# Substitutions in an antibody Fv directed at NusA

The target is the probable transcription termination protein NusA of Halococcus morrhuae: MRVTLSDTALRHIALFEDVTGASAVDCLVDDDRVCFLVATGEMSDAIGPDGTTVEQVEERLDKRVSLVENADTAELFVANALAPAVVHNVTISENASTVAYAEVDRADTGVAIGRDGETIETARRLAERQFDIDDIELA

The starting Fv, numbered sequentially along its heavy (H:) and light (L:) chains, is: VH: EVQLVQSGAEVKKPGSSVKVSCKASGYTFSRYNIGWVRQAPGQGLEWMGYIIPSLGHTKYAQKFQGRVTITADESTTTAYMELSGLTSDDTAVYYCAREKQGSGFDYWGQGTTVTVSS VL: EIVLTQSPDFQSVTPKEKVTITCRASQRISSYLHWYQQKPDQPPKLLIKYADKSISGVPSRFSGSGSGTDFTLTINGLEAEDAGTYYCQQSFETPYTFGPGTKVDIK

A model of the two together, with the target as the first chain:
Amino acid sequence: MRVTLSDTALRHIALFEDVTGASAVDCLVDDDRVCFLVATGEMSDAIGPDGTTVEQVEERLDKRVSLVENADTAELFVANALAPAVVHNVTISENASTVAYAEVDRADTGVAIGRDGETIETARRLAERQFDIDDIELA
Amino acid sequence: EVQLVQSGAEVKKPGSSVKVSCKASGYTFSRYNIGWVRQAPGQGLEWMGYIIPSLGHTKYAQKFQGRVTITADESTTTAYMELSGLTSDDTAVYYCAREKQGSGFDYWGQGTTVTVSS
Amino acid sequence: EIVLTQSPDFQSVTPKEKVTITCRASQRISSYLHWYQQKPDQPPKLLIKYADKSISGVPSRFSGSGSGTDFTLTINGLEAEDAGTYYCQQSFETPYTFGPGTKVDIK
């Protein structure tokens, strides 16, 4: 499924791909940060040795950068979007709305939510864009 | 082997329109923007606008808004720039150039000289 | 819209010497700045993208630096073929804008 990218998101993706050599399939742009949805299998290229490559992207954009690895299934996608939280299972419920229920390790609930809810909100935005998932619930 | 080949020079009267073509080859046309940049004699470079094939959108510099139309035909891999209401201030060389969104214009057409005189 | 200024307007330089051209933006543009060389009767040629990234086929004597508002193009060991006009261009936002150009001649 092809998502709509803004002019700014396209500019950031082009820069990301030039710096890292990895591909991005989506990009969320906020005032203080940018999140790239990285093509499956390309996270190590995007991060680089000791995180030096993604740090270069941050320097060039003058914004914090977060990365999520793309996946072919909604379940794996949601788990990837909540990384590094340990996700034991994801169940998709398709009733009046489509909701992903992520069973997160109890020690990692805070990690899955992230600072000011940033991680869970990013996960929700990407899941909606890529899989038409309406919400993510932590279990 | 990336090439952008533009249509030939034109002489126009004030008040008329000009349409310059830019035929692209050697790459996947829809993956790059085509921008249009002009240069008056002895002057610097002036960005006019571009077309974003992945979004189907155009962006124009405010100076040209309402007078310029940039289009693209994917089946012929050709972009067009049409400028209406010509005056002598529009006398310039007109270039097409490609970019990945915001990455710099890495290949340029040869330029099309447009002369506006009565 | 974002205004770019360049300094100097003109530079006459002895071969093998170092050339420094500066570009200043009216607001922060991150690293979204590119450098072009234009020789008479030719289209511009991209030399440096994203402030400091090299372009395949461009001699290594060309390098770029800077971020934010202040950017520099350096030609380390000028050669006769480098005579021409140099432009900076920002792509941080539309409309894209160019600097007014710096003409470099060989002494």

Every structure and every statement about binding here comes from computation, and none from measurement.

1. The predicted grip of the H:Lys100Phe variant on the target neither tightens nor loosens. In CDR-H3, the lysine only grazes the target's Ala14 (target residues carry no prefix), whereas the phenylalanine rests against it. Elsewhere H:His57 gains a hydrogen bond to Asp7, while H:Lys59 loses its salt bridge to Asp7 and H:Gln101 its packing against Arg11. These changes may cancel, and the starting design remains the incumbent.

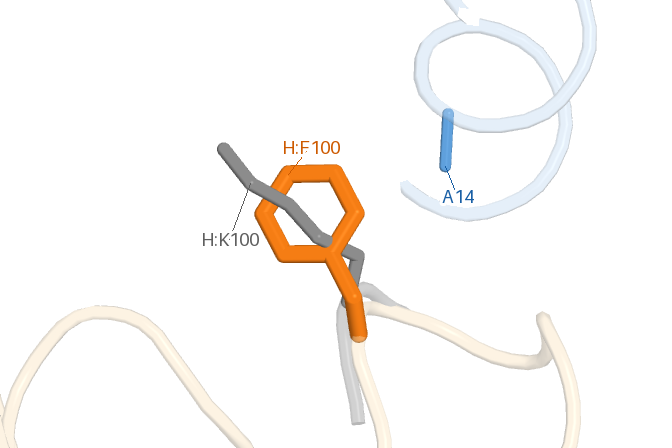
H:Lys100Phe beside Ala14, with the old side chain in gray, the new one in orange and the target in blue. Here and below, any dashes link polar atoms that lie close in one sampled model; only those that persist from model to model count as bonds in the text.

2. With H:Gln101Leu, the computed affinity for the target falls steeply. This CDR-H3 glutamine hydrogen-bonds to the backbone of Asp7 and lies against Leu10 and Arg11. The variant cannot be placed reliably on the target, so its contacts are unknown. Leucine lacks the amide and branches earlier, so either polarity or shape could account for the loss.

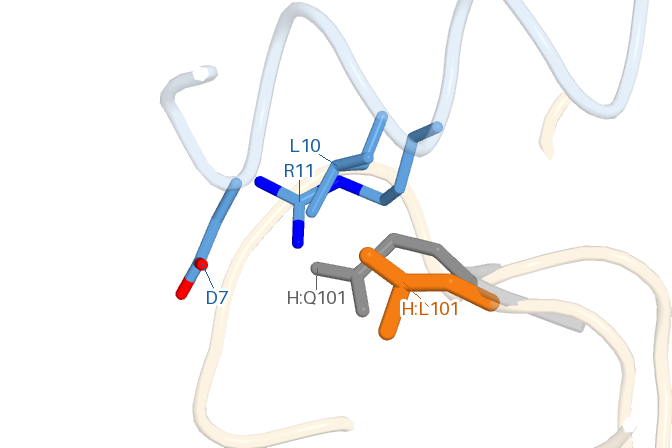
H:Gln101Leu with the target's Asp7, Leu10 and Arg11.

3. H:Lys100Tyr improves predicted binding and is carried forward. Where lysine scarcely reached the target helix, the tyrosine packs against Ala14 and hydrogen-bonds to Glu17, although H:Gln101 again loses its packing with Arg11. Phenylalanine covered Ala14 without benefit, which suggests that the hydroxyl makes the difference, perhaps by suiting a small hydrophobic patch with an acidic edge.

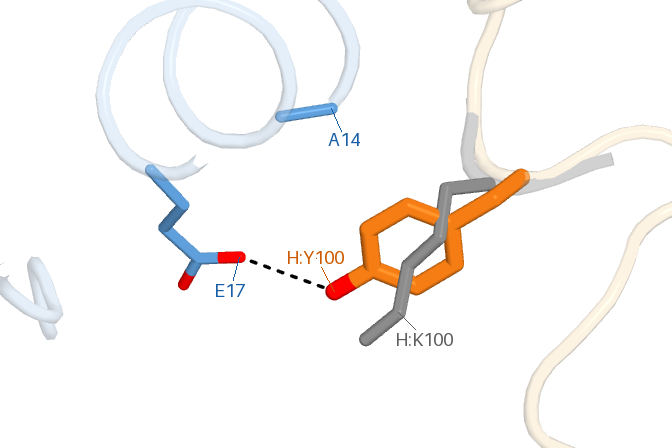
H:Lys100Tyr with the target's Ala14 and Glu17.

4. The L:Thr94Tyr variant is predicted to be a far weaker binder than the incumbent. The threonine, in CDR-L3, makes only glancing contact with Arg11, and the variant yields no dependable model of the complex. There may be no room for an aromatic ring here, but the contacts do not establish the cause.

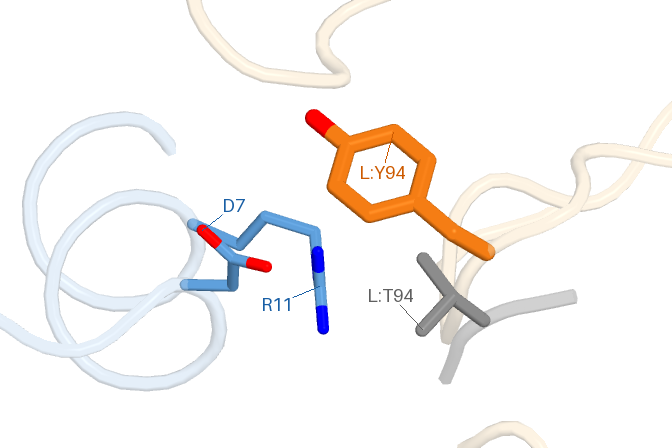
L:Thr94Tyr with the target's Asp7 and Arg11.

5. The modelled grip of the L:Ser30Gln variant is about that of the incumbent, which stays. In CDR-L1, the serine packs against Leu61 and hydrogen-bonds to its backbone. Glutamine keeps only the packing, and neighbouring L:Ser31 loses its main-chain hydrogen bond with the Arg60 backbone. The serine's bond to Leu61 therefore appears dispensable.

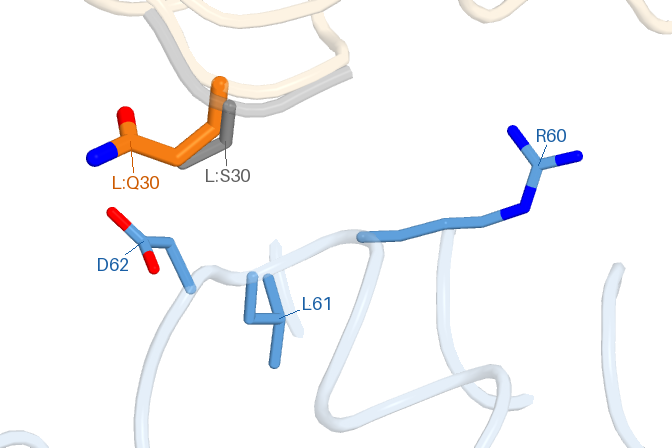
L:Ser30Gln with the target's Arg60, Leu61 and Asp62.

6. With L:Ser31Lys, the expected affinity falls sharply. This CDR-L1 serine sits against Arg60 and hydrogen-bonds to its backbone, while the lysine variant has no trustworthy bound arrangement. A long cationic side chain beside an arginine could bring both crowding and repulsion, at least with the surrounding loops as they stand.

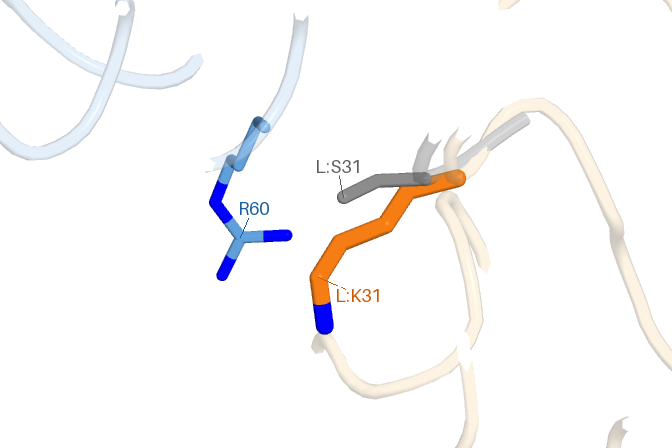
L:Ser31Lys beside the target's Arg60.

7. L:Ser30Gly improves modelled binding and joins the incumbent. The serine's packing and hydrogen bond with Leu61 disappear, leaving a glycine that just brushes Arg60 and Asp62. L:Arg28 gains packing against Asp62, but H:Tyr100 loses its bond to Glu17, and L:Ser31 loses a hydrogen bond to the Arg60 backbone while keeping the main-chain one. These contacts do not readily explain the gain. Glycine may let the loop settle with less strain.

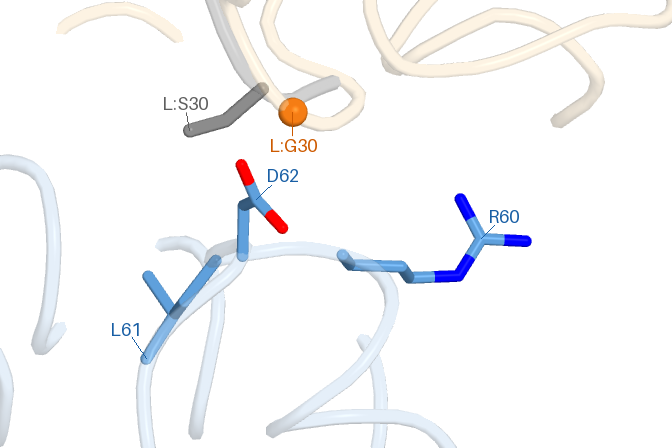
L:Ser30Gly with the target's Arg60, Leu61 and Asp62.

8. The variant combining L:Asp52Glu and L:Phe92Gly is no different from the incumbent in predicted binding, and is not kept. In CDR-L2, the longer glutamate preserves the salt bridge to Arg60 and adds packing. In CDR-L3, glycine retains the backbone hydrogen bond to Arg11, which needs no side chain. H:Tyr100 regains its bond to Glu17, and Arg60 gains a hydrogen bond with L:Ser31 but loses that with the L:Tyr50 backbone. Both substitutions may be tolerated, or their effects may offset each other.

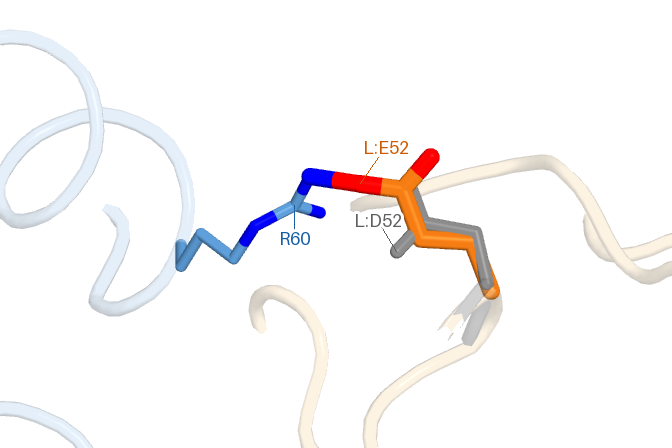
L:Asp52Glu beside the target's Arg60.

9. The computed grip of the variant bearing L:Ser31Lys and L:Phe92His loosens slightly. Lysine keeps the serine's main-chain bond and packing with Arg60 and forms a salt bridge to Glu59, but puts its positive charge near Arg60. Histidine preserves the backbone bond to Arg11. Among other shifts, H:Lys59 gains a salt bridge to Asp7 and L:Arg28 loses its packing against Asp62. The penalty is much milder than in step 6, possibly owing to L:Gly30 or L:His92, whose contributions cannot be separated.

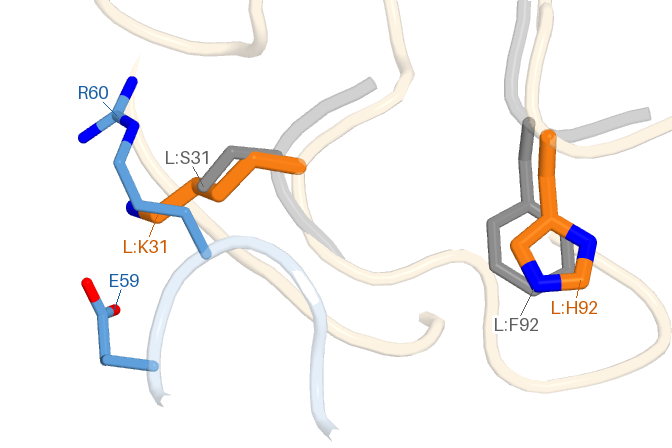
L:Ser31Lys and L:Phe92His, with the target's Glu59 and Arg60.

10. With H:Ile52Lys and H:Leu55Lys together, the predicted affinity falls a long way. Both original CDR-H2 residues are hydrophobic and lie at the fringe of Leu10, the isoleucine also skimming Asp7. No reliable placement emerges for the variant. Added charges may be poorly accommodated near Leu10 or may disturb the loop, and neither substitution can be blamed alone.

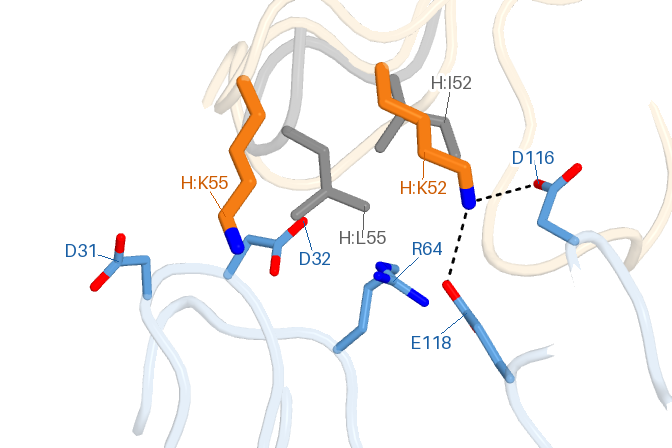
H:Ile52Lys and H:Leu55Lys, with the old binder laid onto the new pose and the target's Asp31, Asp32, Arg64, Asp116 and Glu118 drawn.

11. Pairing H:His57Arg with L:Phe92Tyr slightly improves predicted binding, and both pass into the incumbent. In CDR-H2, the histidine's hydrogen bond to Asp7 gives way to a salt bridge, and the arginine also bonds to the backbone of Leu5. Tyrosine makes the same backbone bond to Arg11 as phenylalanine. H:Lys59 gains a salt bridge to Asp7, while L:Arg28 loses packing with Asp62. Arginine's charge and reach plausibly suit this acidic site, although the step does not isolate its effect.

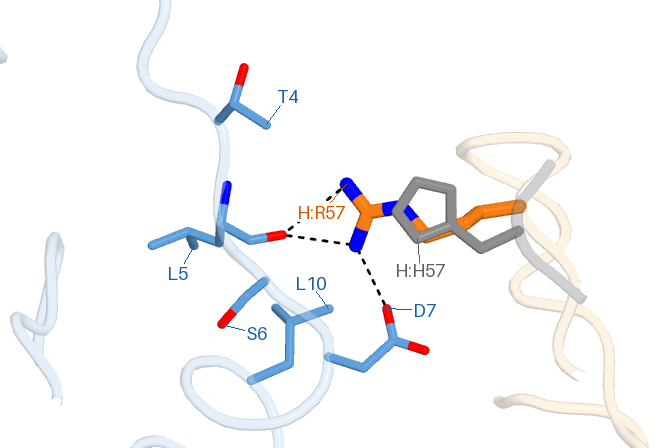
H:His57Arg with the target's Thr4, Leu5, Ser6, Asp7 and Leu10.

12. The L:Ser31Glu variant is expected to be a weaker binder than the incumbent. Glutamate retains the serine's main-chain bond and packing with Arg60 and adds a salt bridge to it. L:Arg28 regains packing against Asp62, while L:Lys53 loses packing against Asp18. The contacts offer no clear explanation. Since side chains of either charge fare worse than serine, small size may matter more here than charge pairing.

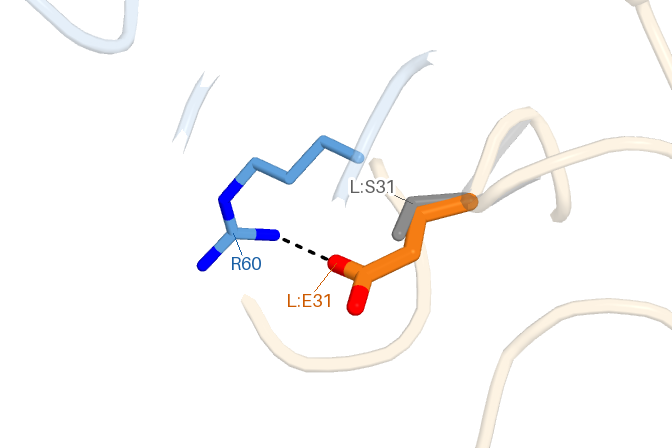
L:Ser31Glu beside the target's Arg60.

13. The modelled grip of the H:Lys59Tyr variant neither tightens nor loosens, and the incumbent stands. Tyrosine at this CDR-H2 position still lies against Asp7 but cannot form the lysine's salt bridge. Asp7 also loses its salt bridge with H:Arg57 and its hydrogen bond with H:Tyr50, while L:Arg28 gains packing against Asp62. The polar network around Asp7 thus seems to contribute less than its appearance suggests.

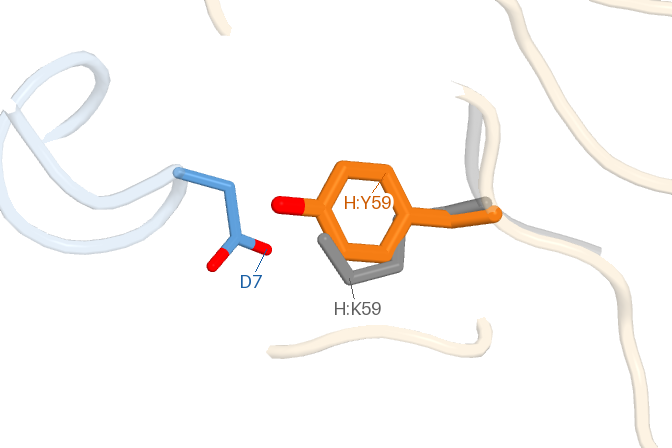
H:Lys59Tyr beside the target's Asp7.

14. With H:Lys59His, the computed affinity stays where it was, and lysine is retained. Histidine keeps the packing against Asp7 and replaces the salt bridge with a hydrogen bond, while L:Tyr32 gains a bond to the His12 backbone. Lysine, tyrosine and histidine all rest against Asp7 and fare alike, so a positive charge appears optional here.

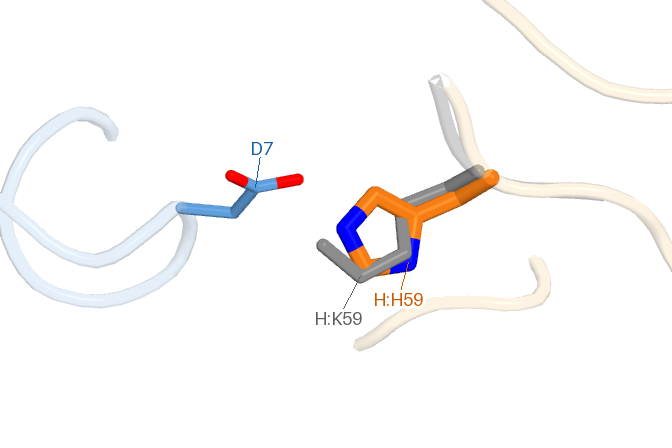
H:Lys59His beside the target's Asp7.

The best design of the series is that of step 11, which carries H:His57Arg, H:Lys100Tyr, L:Ser30Gly and L:Phe92Tyr. It is predicted to bind far better than the starting Fv, and its interface is modelled with confidence.

Its sequence is: VH: EVQLVQSGAEVKKPGSSVKVSCKASGYTFSRYNIGWVRQAPGQGLEWMGYIIPSLGRTKYAQKFQGRVTITADESTTTAYMELSGLTSDDTAVYYCAREYQGSGFDYWGQGTTVTVSS VL: EIVLTQSPDFQSVTPKEKVTITCRASQRIGSYLHWYQQKPDQPPKLLIKYADKSISGVPSRFSGSGSGTDFTLTINGLEAEDAGTYYCQQSYETPYTFGPGTKVDIK

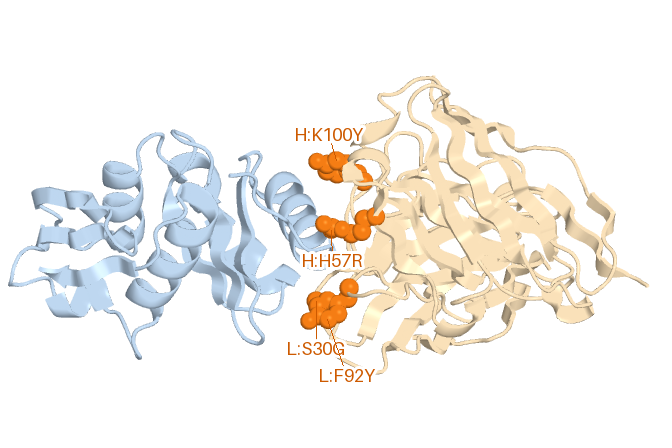
The whole final complex, with the target in pale blue, the binder in pale orange and the side chains that differ from the start as orange spheres.

The predictions favor a binder that covers both the helical surface from Asp7 to Asp18 and the segment from Arg60 to Asp62. On the heavy chain, they prefer a hydroxyl-bearing ring, H:Tyr100, against Ala14, and H:Gln101 rather than leucine beside Leu10. H:Tyr50, H:Arg57 and H:Lys59 surround Asp7 with hydrogen-bond donors and positive charge, though tyrosine or histidine serves about as well in place of H:Lys59.

On the light chain, the modelled interface rests on aromatic packing by L:Tyr32 against Arg11, His12, Leu15 and Leu61, by L:Tyr50 against Leu15 and Asp18, and by L:Tyr96 against Arg11. Opposite charges pair L:Arg28 with Asp62, and L:Lys49 and L:Lys53 with Asp18. None of these binder positions is varied, so their importance is inferred from structure alone. Either acid at L:52 can bridge to Arg60, and L:92 reaches Arg11 through its backbone with every side chain tried.

Where CDR-L1 approaches Arg60, the predictions favor small residues, glycine at L:30 and serine at L:31. They disfavor long charged side chains at L:31, tyrosine in place of L:Thr94, and lysines replacing H:Ile52 and H:Leu55 together, even though these last three residues hardly touch the target.